Biochemist: The target is a TcpD family membrane protein from Streptococcus: MSGGNLWNYLFENFIQYIIGGLTVFYIAKGAGKGSTGEAVWAIVIGSLAYWFGKDPGAALQTIATIWDKIKSTGGGA

The starting design is an 87-residue minibinder: NELKEKIKYYKNKIENSKSIKEVAKALSKMFIEAVEGLPSGDPEEFEFAFIFFEILFEASKEDYESLEEIKDFLIDKFDEVLEELDQ

Predicted starting complex, target first:
């Protein structure tokens, strides 16, 4: 079956739902331990994964930009 | 090293996958692992994320016709990365 880019097919039909399920699982794990921080972290990670999966090019650019800023803050070396 | 072993682990999972759903499951776990590592600020975690998202970006430009073409593309990319890491 042709007609779409490889990643978009995988993400839209499978991966986004798997990520959603994993996110819910980790939210529940955090909540079950009484750890609000873990539950919030799971939401953040799941949201980032979803956003990055929608646009891998934008994800790469964001990761590269963050890395460059980390290196710049470390004294311009 | 740990980075190389993580790449091999996911390559093996994809190699042994017998359906697109199994491939997607392996990629989903790799995806979450890559994103979870970014806040650490650890260069090796950033390298894993760069590797994964670079493969995804290349995959976003490919058309596919079969499970085997999907697997061949991904395995080729993983092998390229492993060869680079061996240097």
């Amino acid at each position: 079956m042709s007609g779409g880019n490889l990643w978009n097919y995988l993400f839209e039909n499978f991966i986004q739902y798997i990520i959603g399920g994993l996110t819910v699982f980790y939210i529940a794990k955090g909540a079950g331990k009484g750890s609000t921080g873990e539950a919030v972290w799971a939401i953040v990670i799941g949201s980032l994964a979803y956003w990055f999966g929608k646009d891998p090019g934008a994800a790469l650019q964001t990761i590269a930009t963050i890395w460059d800023k980390i290196k710049s803050t470390g004294g311009g070396a | 090293n740990e980075l190389k072993e993580k790449i091999k682990y996911y390559k093996n999972k994809i190699e042994n996958s017998k359906s697109i759903k199994e491939v997607a499951k392996a990629l989903s776990k790799m995806f979450i692992e890559a994103v979870e590592g970014l806040p650490s600020g650890d260069p090796e975690e950033f390298e894993f994320a760069f590797i994964f998202f670079e493969i995804l970006f290349e995959a976003s430009k490919e058309d596919y016709e079969s499970l085997e073409e999907i697997k061949d593309f991904l395995i080729d990319k993983f092998d390229e990365v492993l060869e680079e890491l061996d240097q």

Where do they meet?

Structural biologist: On a largely helical, hydrophobic surface. Binder helix 2 lies against target residues including F14, I19, I45 and A49. Helix 3 runs from target W67 past L60 to W7, and its end and the following loop hydrogen-bond to the target backbone at L6 and W7. All structures and outcomes here are computed, with no experimental confirmation.

Biochemist: Binder F46, in helix 3, rests against target I63, I66, W67 and I70. Is F46Y an improvement over the starting design?

Structural biologist: No, it's a large predicted step backward. The candidate has no reliable bound arrangement, so its contacts can't be read. Tyrosine adds only a hydroxyl, but that polar group is probably costly to bury among these hydrophobic side chains.

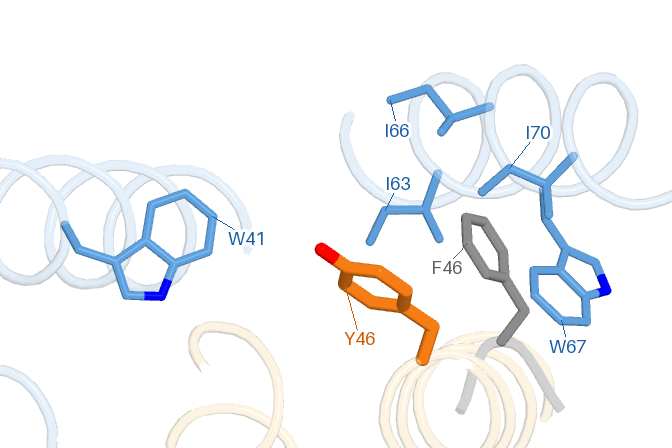
F46Y near target W41, I63, I66, W67 and I70, with the old side chain gray, the new one orange and target residues blue. In every panel, a dashed line is a polar contact in that particular model; the text goes by what most predictions agree on, which may be fewer bonds.

Biochemist: Binder E65 sits in a loop without consistently touching the target. Suppose E65K were present. Would this become a poorer binder?

Structural biologist: No, a better one in the prediction, and it becomes the running best. K65 reaches target L6, perhaps using lysine's long hydrocarbon stem, though the charge reversal could also matter.

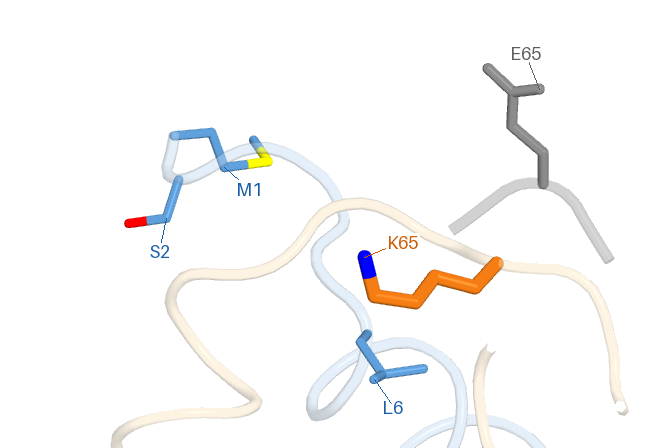
E65K with target M1, S2 and L6.

Biochemist: Binder F31, in helix 2, touches target W7, F11, I15, I19, A49, F52 and G53. I only have budget for candidates that improve binding. Does F31L qualify?

Structural biologist: It qualifies; predicted binding goes up, and F31L joins E65K. L31 touches only target I19, A49 and G53, and binder A59 stops leaning on target L6. The lost contacts don't explain the gain. Possibly leucine fits between the target helices with less crowding than a rigid ring.

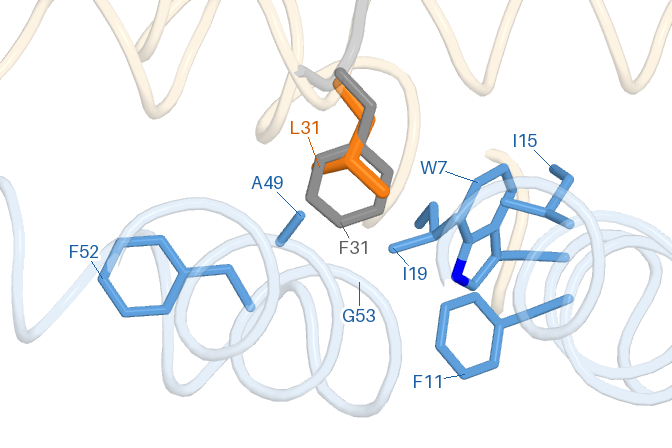
F31L among target W7, F11, I15, I19, A49, F52 and G53.

Biochemist: Binder L56, in helix 3, meets target W7 and P56. If L56A were made, would it lose grip?

Structural biologist: No, its modelled grip would tighten, so L56A is carried forward too. Alanine keeps both partners. Binder F52 now meets target W7, and binder A59 nestles against target L6 and W7, although binder A24 loses target I15. The smaller, helix-friendly side chain may let its neighbours settle closer.

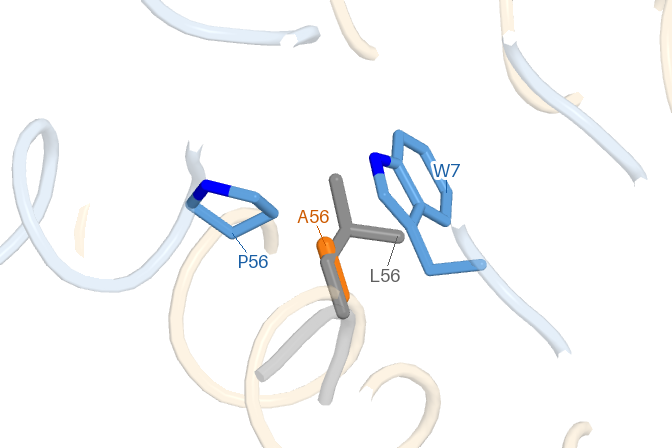
L56A beside target W7 and P56.

Biochemist: Back to binder F46, against target I63, I66, W67 and I70. Is F46Q an improvement over the running best?

Structural biologist: No, it's a predicted step backward. Q46 retains only target W67. Binder P43 loses that tryptophan, while binder F50 and E54 pick up target L60. A polar amide is probably a poor substitute for the ring among three isoleucines.

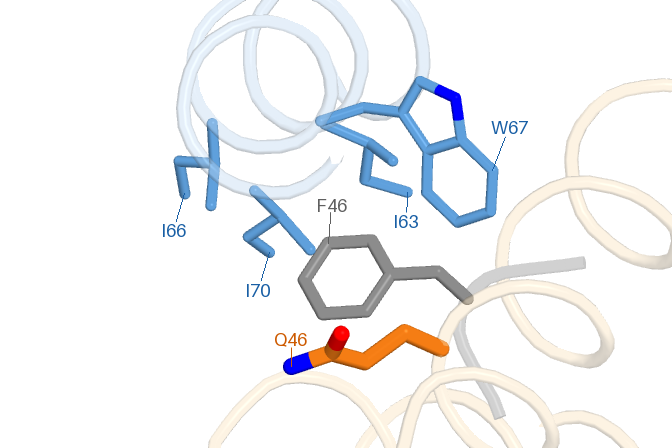
F46Q with target I63, I66, W67 and I70.

Biochemist: Binder A56 now lies against target W7 and P56. Suppose A56P were present. Would the binder be poorer?

Structural biologist: Yes, it's predicted to be much poorer. Proline touches the same pair, but binder L31 loses target I19 and G53, and binder F46 loses target I63. Proline lacks the amide hydrogen used in helical hydrogen bonds, so it may distort helix 3 and shift distant contacts.

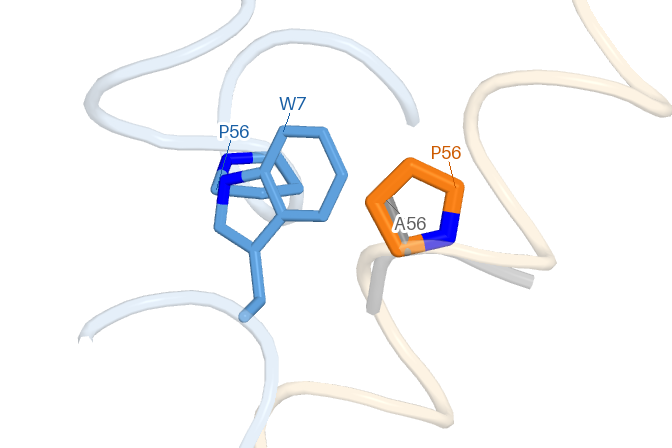
A56P beside target W7 and P56.

Biochemist: F46A removes the binder ring that contacts target I63, I66, W67 and I70. Does it qualify for my budget?

Structural biologist: It doesn't; computed binding goes down. A46 touches only target W67, and binder A59 no longer rests on target L6. Being nonpolar is apparently not enough here, since a methyl group can't reach the isoleucines.

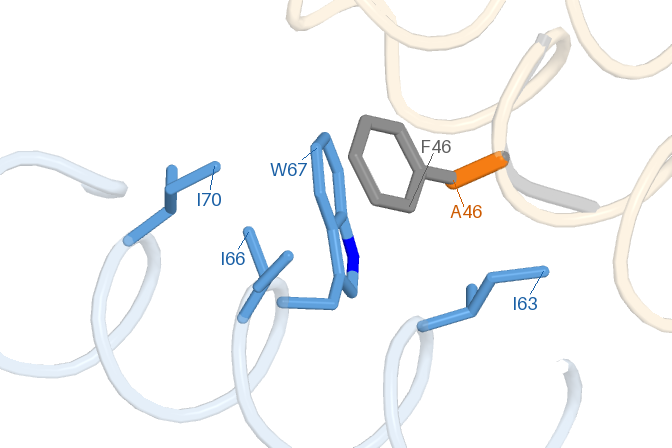
F46A with target I63, I66, W67 and I70.

Biochemist: Binder A24, in helix 2, sits against target F14. Would the A24R candidate lose grip?

Structural biologist: Yes, its predicted grip would loosen sharply, leaving no dependable placement on the target. Arginine is long and charged, and probably finds neither room nor a compensating charge where alanine fits.

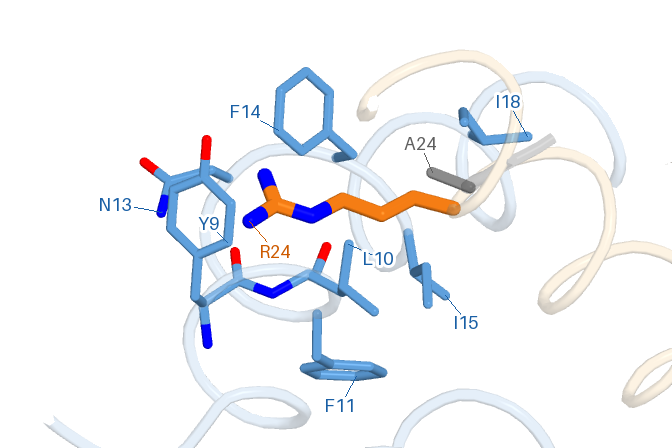
A24R laid onto the earlier design's pose, near target Y9, L10, F11, N13, F14, I15 and I18.

Biochemist: Binder K29, also in helix 2, just grazes target L22. Is K29L an improvement?

Structural biologist: No, it's predicted to be on par, so lysine stays. L29 still only brushes target L22, and binder L38 loses target F52. The position may be too peripheral for added hydrophobicity to pay.

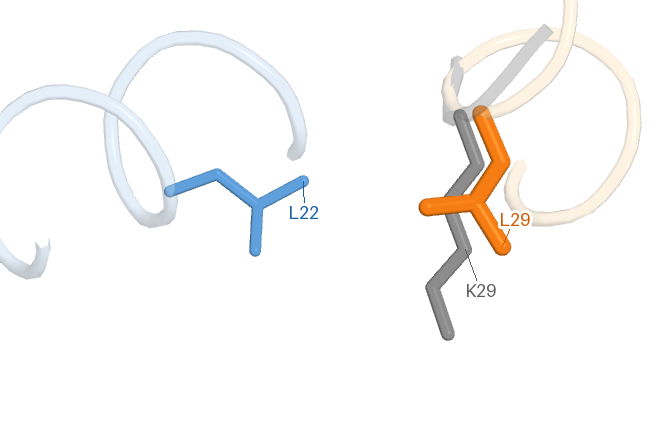
K29L near target L22.

Biochemist: Binder loop residue E62 touches target L6, and their backbones share a hydrogen bond. Would E62Q make a poorer binder?

Structural biologist: No, it's expected to be about as good as before, and it isn't kept. Q62 preserves both interactions, though binder F50 loses target W67. A backbone hydrogen bond needs no side-chain charge, which probably explains the tolerance.

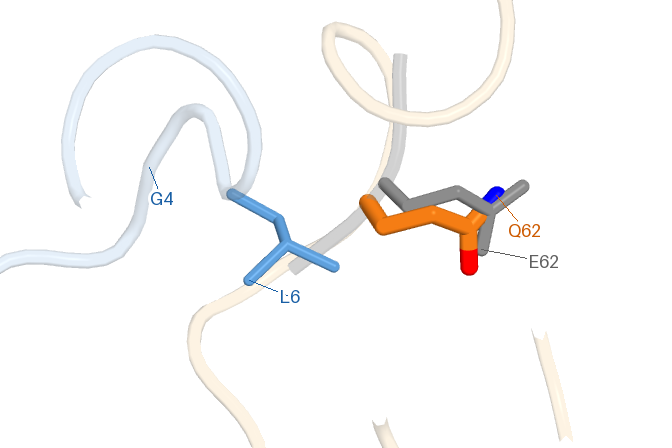
E62Q with target G4 and L6.

Biochemist: The binder's own F52, in helix 3, leans on target W7. Does F52W earn a place in my budget?

Structural biologist: It doesn't; predicted binding falls steeply, and no trustworthy complex emerges. The bulkier indole may not fit where helix 3 approaches target W7.

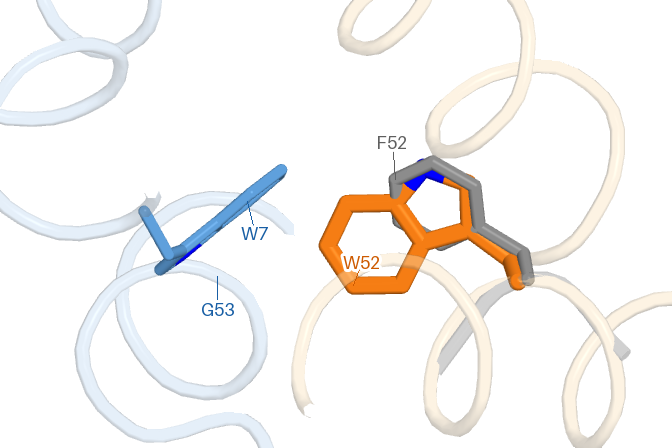
F52W laid onto the earlier design's pose, beside target W7 and G53.

Biochemist: Next door, binder F53 contacts target F52, P56, A59, L60 and I63. If F53Y were made, would it lose grip?

Structural biologist: Yes, its modelled grip would loosen. Y53 keeps the same partners, while binder L31 trades target G53 for W7 and binder L38 loses target F52. The likely cost is a hydroxyl in a nonpolar pocket.

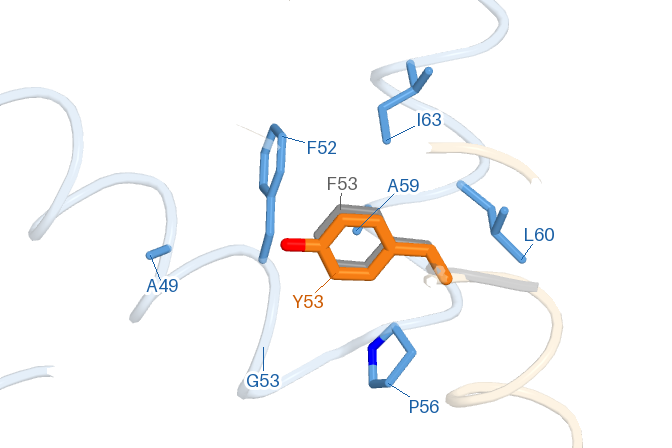
F53Y among target A49, F52, G53, P56, A59, L60 and I63.

Biochemist: Binder L31 touches target I19, A49 and G53. Is L31V an improvement over the running best?

Structural biologist: No, the prediction puts it on par, and leucine stays. V31 holds target I19 and A49 but not G53, and binder L38 loses target F52. Either aliphatic side chain seems to fill this space adequately.

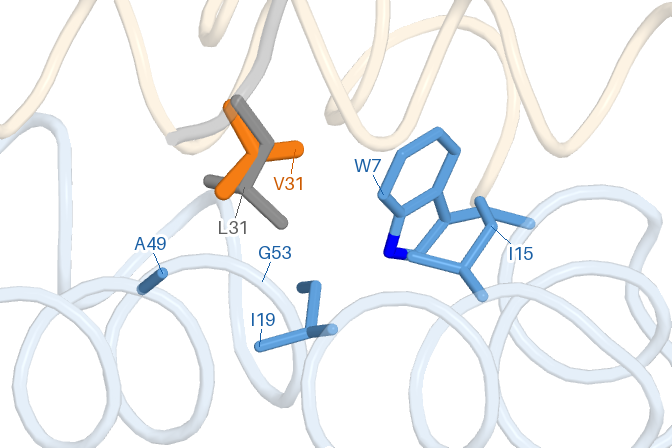
L31V with target W7, I15, I19, A49 and G53.

Biochemist: In the running best, binder loop residue K65 no longer has a lasting target contact. Suppose K65A were present. Would binding be poorer?

Structural biologist: No, it's predicted to be about as good, so K65 remains. Alanine makes no lasting contact either, while target L6 gains a backbone hydrogen bond with binder A59 and a contact with binder F73. This suggests that E65K helps more by removing glutamate than by supplying lysine.

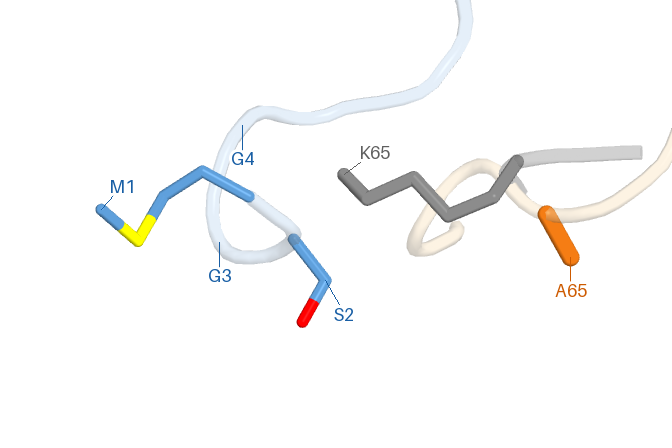
K65A with target M1, S2, G3 and G4.

Biochemist: Take binder F52 again, against target W7. Does the replacement F52M qualify for the budget?

Structural biologist: It doesn't; computed binding drops a long way, and the binder can't be placed with confidence. Methionine is hydrophobic but flexible. The phenyl ring's shape may be needed to meet target W7 or to brace the binder's own helices.

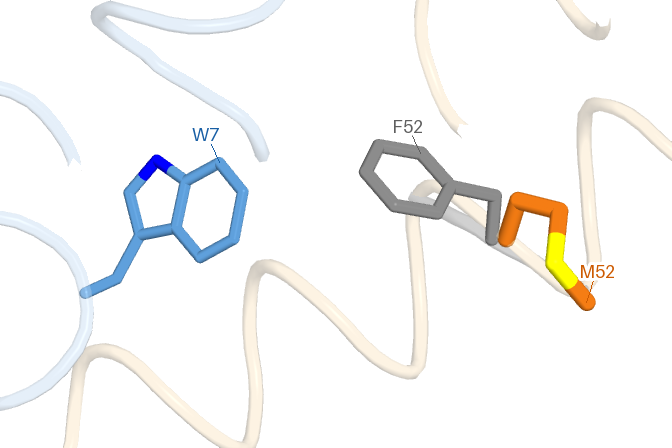
F52M laid onto the earlier design's pose, beside target W7.

Biochemist: Binder K25, in helix 2, only skims target I18. Would K25M loosen the grip?

Structural biologist: No, its predicted grip stays about the same, and the replacement isn't adopted. M25 makes fuller contact with target I18, but binder L38 loses target F52. A gain at the rim may be too small to matter, or be offset elsewhere.

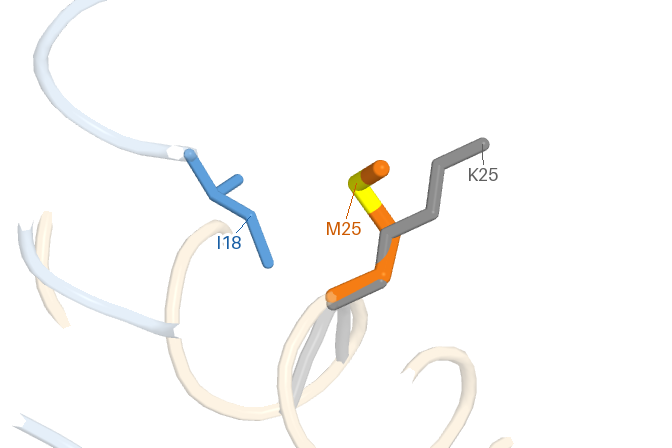
K25M near target I18.

Biochemist: Which design comes out best overall?

Structural biologist: The one carrying F31L+L56A+E65K, which has a confidently modelled interface and is predicted to bind far better than the start: NELKEKIKYYKNKIENSKSIKEVAKALSKMLIEAVEGLPSGDPEEFEFAFIFFEIAFEASKEDYKSLEEIKDFLIDKFDEVLEELDQ

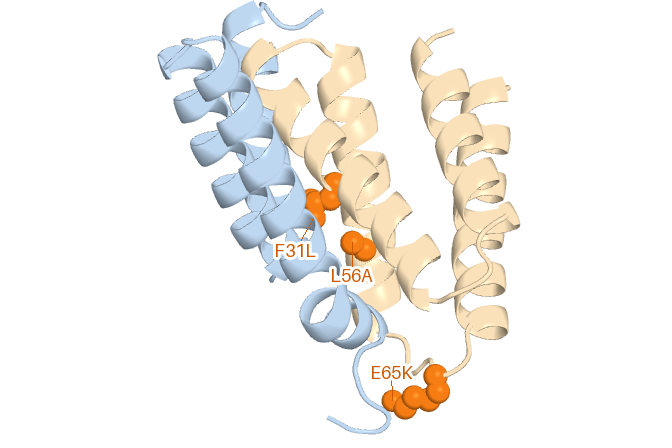
The whole final complex, with the target pale blue, the binder pale orange and the side chains from F31L+L56A+E65K as orange spheres.

Biochemist: So what does this target want from a binder?

Structural biologist: The predictions favor a hydrophobic face with carefully sized side chains. On binder helix 3, phenylalanine beats every alternative tried at three positions: 46, against target W67 and the nearby isoleucines; 52, against target W7; and 53, in the pocket around target L60 and I63.

Elsewhere they favor less bulk: leucine or valine at binder position 31, facing target I19 and A49, and alanine at 56, facing target W7 and P56. They also favor keeping binder A24 against target F14. In the binder loop, glutamate or glutamine at 62 preserves the backbone bond to target L6, and lysine or alanine suits 65.

They argue against hydroxyls on the binder rings at 46 and 53, a polar or tiny residue at 46, tryptophan or methionine at 52, arginine at 24, proline at 56 and glutamate at 65. Added hydrophobicity at the rim, at binder positions 25 and 29, brings no predicted gain.